# Substitutions in a nanobody designed against a HEPN domain protein

The target was a HEPN domain protein from Methanobrevibacter curvatus.

Target sequence: MEQYETSINRSYYAVFHVANALLVKKGIRTKTHSGTISEFGKQYVNLDNFEKEIFNIFPNLEEIREDVDYDVFNTVNEIKADKSLEKAEIFIGECRRFL

Starting nanobody, numbered sequentially: QVQLVESGGGLVQPGGSLRLSCAASGSSSSNPILGWYRQAPGKQRELVAHITSSGFTIYADSVKGRFTISRDNAKNTVYLQMNSLKPEDTAVYYCNEIRRRNGGLIELIGDLEFSWGQGTQVTVSS

Computed backbone of the complex, before any changes:
């Protein structure tokens, strides 16, 4: 149980870290998770050619991380953890085009 | 060293169908993410679809409802069923594999390996 929550968090933070690194490369720093997601969408999806459907993974993983924190019935499981990791891999893969 | 070999491309009329296949060889199991990208002349390579080992899929908006990605893990093969083809689908289609280099958690972008096939031409023309 706790190991799946940790894996979901690490999947999100892997995405966050690489997205933040790309923003820093443009001289941009943000203070919040939502600010980082929004600015990344602006700089890379709207103003460049980062794939929109892959970008949507970012807010999706953030939402999954928040749901884990608020889920009274604890619906976290191995399937959710594995899917989050796979989503992170796809997002990070797209990020390589911009390094 | 992973080798990706695409097949199934060709010339088809608008509204027609094609099924692309991509066989991977030389890969050790690490639950790779498989996918299809395409590149039309003078354009950048763009996503068509991804499929993960768990069955999660992503489609580019331009192909949703018309294209279906699937995989056969026993054959290490990914497929793209393309229906209702349009002239704007004309491109070289590339098979893609994403795999974790170390088999562990993703810590750095360099922990991923990317492999590409040589491509198969799809032409949609009257």
């Amino acid at each position: 149980m706790e190991q799946y929550e940790t894996s979901i968090n690490r999947s999100y933070y892997a995405v966050f870290h690489v997205a933040n690194a790309l923003l820093v490369k443009k001289g941009i720093r943000t203070k919040t998770h939502s600010g980082t997601i929004s600015e990344f969408g602006k700089q890379y999806v709207n103003l460049d050619n980062f794939e929109k459907e892959i970008f949507n993974i970012f807010p999706n993983l953030e939402e999954i991380r928040e749901d884990v924190d608020y889920d009274v019935f604890n619906t976290v499981n191995e399937i959710k953890a594995d899917k989050s990791l796979e989503k992170a891999e796809i997002f990070i893969g797209e990020c390589r085009r911009f390094l | 060293q992973v080798q990706l070999v695409e097949s199934g491309g060709g010339l088809v009329q608008p509204g027609g169908s094609l099924r692309l296949s991509c066989a991977a060889s030389g890969s050790s199991s690490s639950n790779p993410i498989l996918g299809w990208y395409r590149q039309a002349p003078g354009k950048q390579r763009e996503l068509v679809a991804h499929i993960t080992s768990s069955g999660f899929t992503i489609y580019a908006d331009s192909v949703k409802g018309r294209f279906t990605i699937s995989r056969d893990n026993a054959k290490n093969t990914v497929y793209l069923q393309m229906n209702s083809l349009k002239p704007e689908d004309t491109a070289v289609y590339y098979c893609n594999e994403i795999r974790r280099r170390n088999g562990g958690l993703i810590e750095l972008i360099g922990d991923l390996e990317f492999s590409w096939g040589q491509g198969t031409q799809v032409t949609v023309s009257s």

All structures and effects on binding described here were computed, not measured.

## Step 1: R100→P + L105→E + F114→I

In the starting design, the first reference, binder R100 formed a salt bridge with target E89, L105 touched target R10, and F114 rested on target G93 and R96. Computed binding went down sharply, and no reliable pose emerged. Losing the bridge or constraining CDR3 with proline may have contributed.

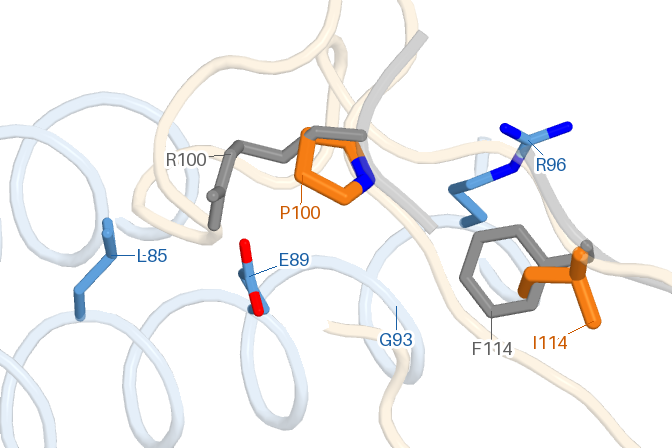
R100→P and F114→I overlaid on the reference pose, with old side chains gray, new ones orange, and target L85, E89, G93 and R96 blue. Here and below, any dashes link polar atoms that lie close in one sampled model; some don't hold up in repeat predictions, and the text doesn't count them.

## Step 2: I58→L + R100→F

Binder I58, in CDR2, lay against target E53, I57 and I90, while R100 paired with target E89. The substitutions were predicted to weaken binding greatly, and the binder's placement became uncertain. Phenylalanine cannot replace arginine's charge, though leucine's different branching could also have mattered.

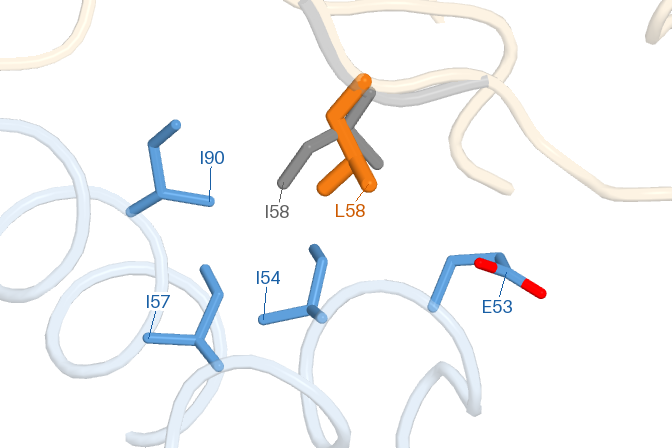
I58→L overlaid on the reference pose, near target E53, I57 and I90.

## Step 3: I109→V + F114→Y

In the binder's CDR3, I109 contacted target I92, R96 and L99, and F114 covered target G93 and R96. The modelled interface deteriorated. Those contacts remained, V109 also reached target V18, and Y114 hydrogen-bonded to the backbone of target G93, so the contacts did not explain the decline.

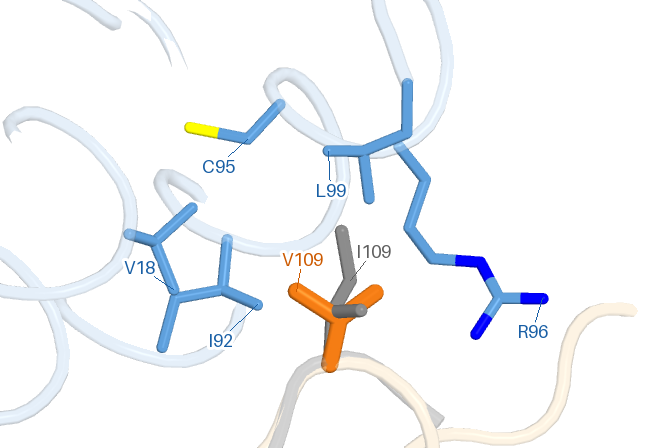
I109→V among target V18, I92, R96 and L99.

## Step 4: I109→V + F114→H

The same binder residues, both touching target R96, were replaced again. Computed binding was essentially unchanged, and the reference stayed. V109 again added target V18, while H114 kept phenylalanine's partners. Only position 114 differed from step 3, so histidine suited it better than tyrosine, perhaps by being smaller.

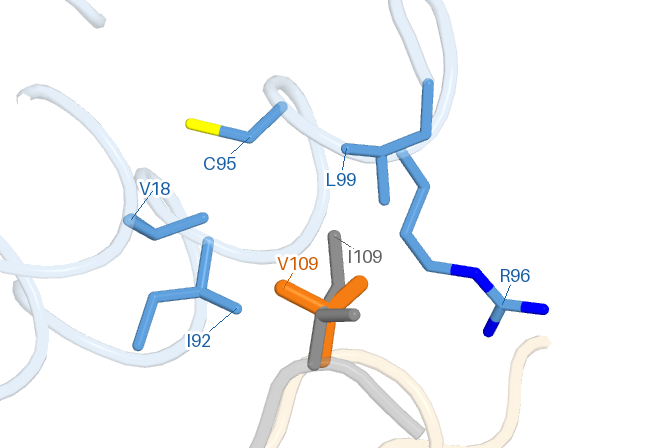
I109→V beside target V18, I92, R96 and L99.

## Step 5: L108→G + I109→P

Binder L108 had no consistent target contact, whereas I109 sat on target I92, R96 and L99. This pair was predicted to be advantageous and was carried forward. G108 grazed target V18 and I92, and P109 added target V18 to isoleucine's contacts. Flexible glycine beside rigid proline may have favored a turn that fitted this largely hydrophobic patch.

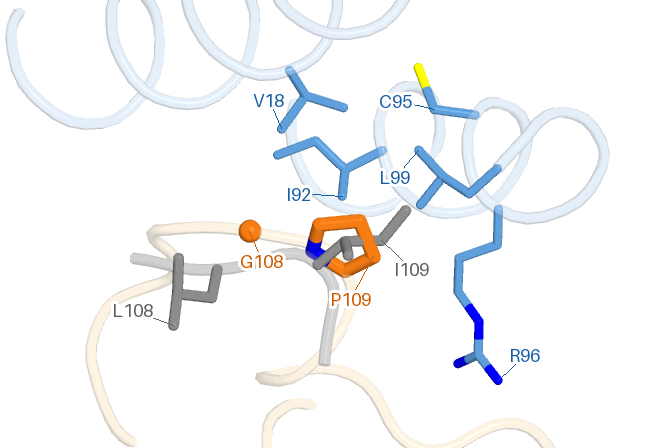
L108→G and I109→P near target V18, I92, R96 and L99.

## Step 6: I33→L + Y59→D

Binder I33, in CDR1, packed against target E86, E89 and I90, and Y59 brushed target E53. A large reduction in affinity was expected relative to the new reference. L33 lost target E86, and binder S54 lost its backbone hydrogen bond to that glutamate, although binder I106 gained target A88. The looser hold on E86 was a plausible cause, as was repulsion between D59 and target E53, which still touched lightly.

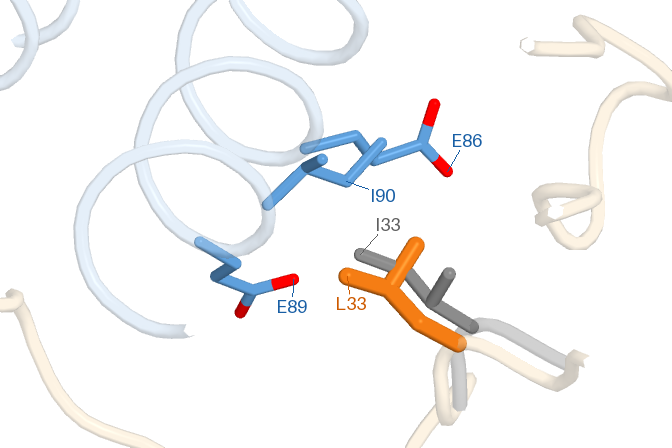
I33→L facing target E86, E89 and I90.

## Step 7: I33→W + F56→I

Binder I33 and F56 both contacted target I90, with F56 also reaching target K87. Replacing them was predicted to be severely damaging, and the complex could not be modelled with confidence. Tryptophan may have crowded the target helix, while isoleucine offered less packing surface than phenylalanine.

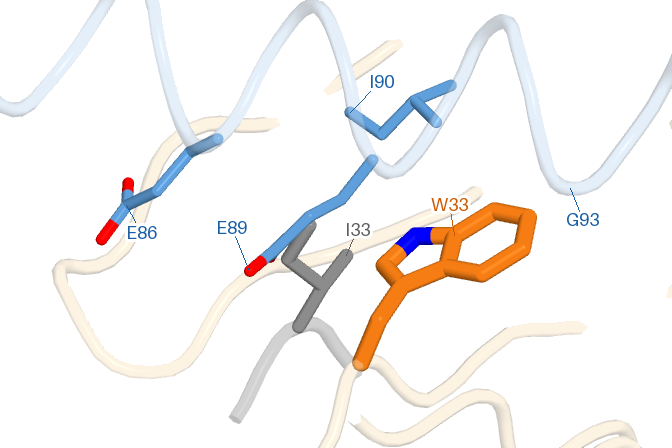
I33→W near target E86, E89, I90 and G93.

## Step 8: I106→T + L112→Y

Binder I106 touched target L85, E89 and I92. L112 shared the latter two and made a backbone hydrogen bond with target R96. Computed binding fell steeply, leaving no dependable pose. A polar threonine or a bulky tyrosine could have upset the packing around target I92.

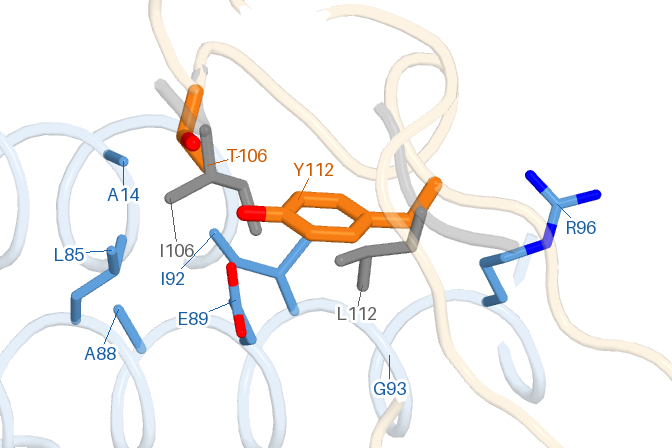
I106→T and L112→Y by target L85, E89, I92 and R96.

## Step 9: I58→V + L112→V + F114→D

Binder I58 met target E53, I57 and I90, while L112 and F114 together covered target E89, I92, G93 and R96. The modelled interface deteriorated badly, and its geometry was uncertain. Shorter side chains probably sacrificed packing, and aspartate put a charge where a nonpolar ring had been.

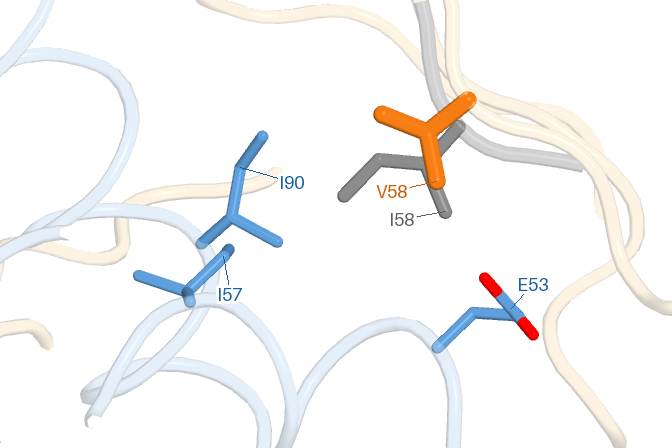
I58→V superimposed on the reference pose, with target E53, I57 and I90.

## Step 10: T52→R + E107→Y + L112→S

Binder T52 hydrogen-bonded to target E86, E107 skimmed target A14 and V18, and L112 leaned on target E89 and I92. The trio was expected to reduce affinity greatly. No trustworthy pose resulted. Arginine may have lacked room despite its complementary charge, and serine removed hydrophobic surface.

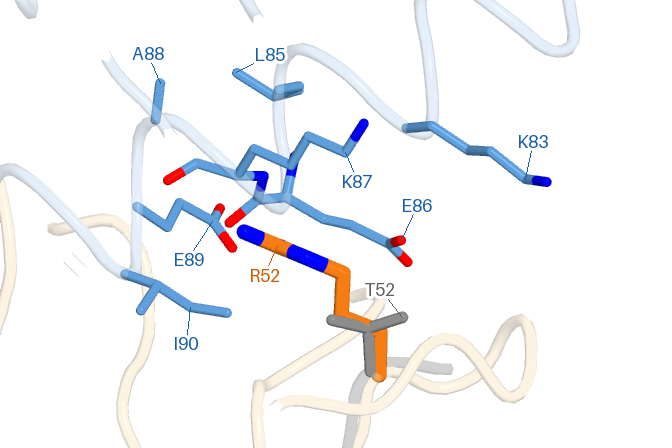
T52→R laid onto the reference pose, near target E86, K87 and I90.

## Step 11: T52→A + F114→I

Binder T52 both packed against and hydrogen-bonded to target E86, and F114 lay over target G93 and R96. Computed binding went up, and this variant became the reference. A52 and I114 kept the packing, but the hydrogen bond was gone, so the contacts offered no clear reason for the gain. Neither hydroxyl nor ring was essential here, suggesting that step 1 had suffered mainly from its other substitutions.

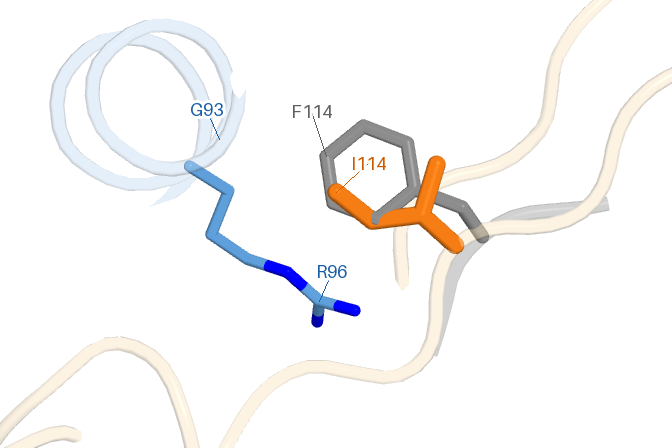
F114→I against target G93 and R96.

## Step 12: I33→L + S53→T

Binder I33 contacted target E86, E89 and I90, and S53 hydrogen-bonded to target E86. The pair was predicted to weaken binding substantially. L33 lost that glutamate, T53 only grazed it, and binder S54 lost its backbone hydrogen bond to it. The resemblance to step 6 pointed toward I33→L, although it was never tested alone.

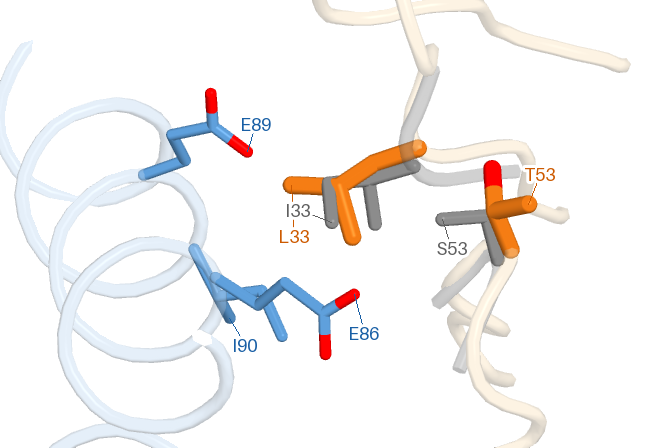
I33→L and S53→T beside target E86, E89 and I90.

## Step 13: S53→G + S54→T + I106→V

Binder S53 and S54 hydrogen-bonded to target E86, while I106 touched target E89 and I92. The modelled interface improved, and all three substitutions were kept. G53 made a backbone hydrogen bond with target E86. T54 retained both of serine's bonds and added packing against target D82, K83 and E86, while V106 exchanged target I92 for L85. Threonine's extra methyl group may have helped, but its contribution was not isolated.

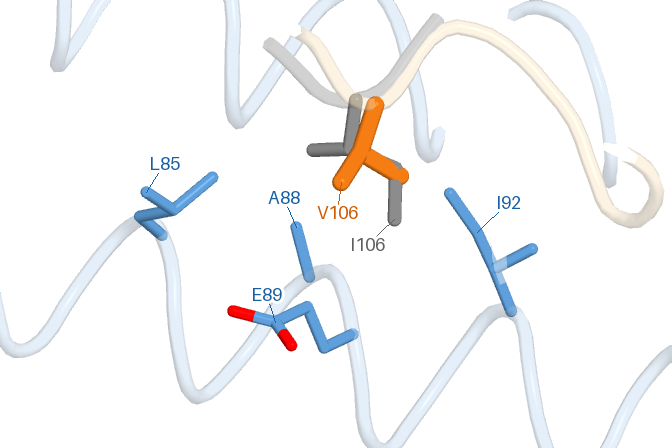
I106→V near target L85, A88, E89 and I92.

## Step 14: I58→K + V106→H + L112→Y

Binder I58 rested on target E53, I57 and I90, V106 on target L85 and E89, and L112 on target E89 and I92. The combination was predicted to be highly damaging and gave no convincing pose. All three sites probably preferred aliphatic side chains to larger, more polar ones.

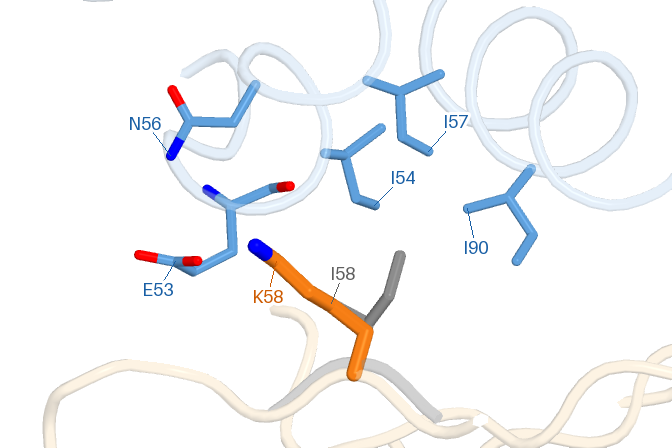
I58→K overlaid on the reference pose, by target E53, I57 and I90.

## Step 15: A52→Y + I58→V

Binder A52 sat against target E86, and I58 spanned target E53, I57 and I90. Computed binding dropped far below the reference, with the arrangement unresolved. Tyrosine, like arginine earlier, may have been too large for position 52, although trimming I58 could also have cost packing.

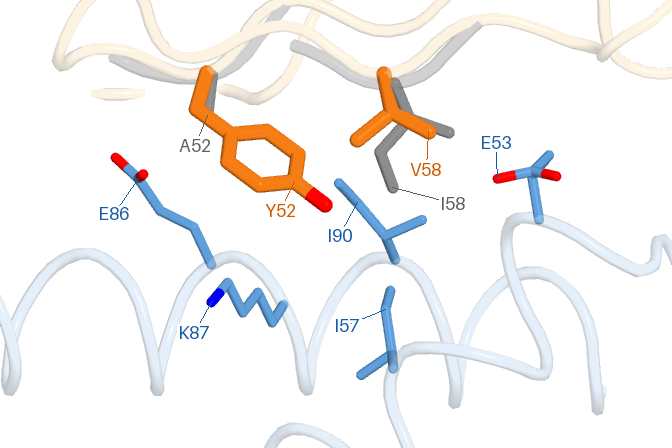
A52→Y and I58→V superimposed on the reference pose, with target E53, I57, E86 and I90.

## Step 16: I33→Y + G108→L

Binder I33 packed against target E86, E89 and I90, while G108 lightly touched target V18 and I92. Much weaker binding was predicted, and the new contacts could not be assigned reliably. Tyrosine may have crowded the helix, or leucine, present at the start, may have fitted poorly beside binder P109.

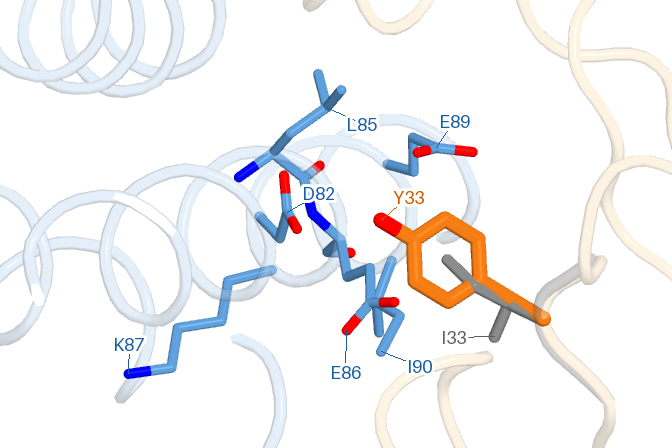
I33→Y laid onto the reference pose, near target E86, E89 and I90.

## Step 17: F56→Q + I98→E + G108→N

Binder F56 covered target K83, K87 and I90. I98 made marginal contact with target E89 and I90, as G108 did with target V18 and I92. Expected affinity fell sharply, and the binder could not be placed confidently. Possible causes included lost aromatic packing and repulsion between E98 and target E89.

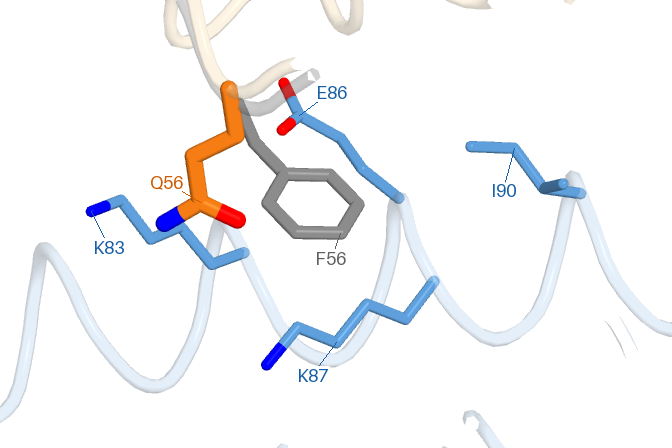
F56→Q overlaid on the reference pose, beside target K83, K87 and I90.

## The final design and what the predictions favored

The best design came from step 13. It carried T52→A + S53→G + S54→T + I106→V + L108→G + I109→P + F114→I and was predicted to bind far more strongly than the start, with a confidently modelled interface.

Final sequence: QVQLVESGGGLVQPGGSLRLSCAASGSSSSNPILGWYRQAPGKQRELVAHIAGTGFTIYADSVKGRFTISRDNAKNTVYLQMNSLKPEDTAVYYCNEIRRRNGGLVEGPGDLEISWGQGTQVTVSS

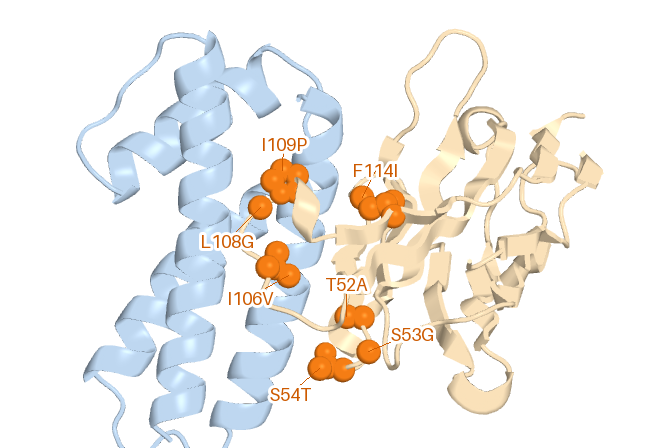
The final complex, with the target pale blue, the binder pale orange, and side chains differing from the start as orange spheres.

The predictions favored nonpolar packing along the target helix running through E86 to R96. Binder I33, F56 and I58 surrounded target I90 with two β-branched side chains and an aromatic ring. In CDR3, aliphatic V106, L112 and I114 followed the helix, and the G108 and P109 pair faced target V18 and I92.

Target E86 was best served by small binder residues at 52 to 54, with hydrogen bonds from G53 and T54, and target E89 by the positive charge of binder R100. Because substitutions came in groups, these preferences were inferences. The predictions argued against leucine or aromatics at binder position 33, bulk at 52, tyrosine at 114, and combinations that replaced F56, I58, R100 or L112.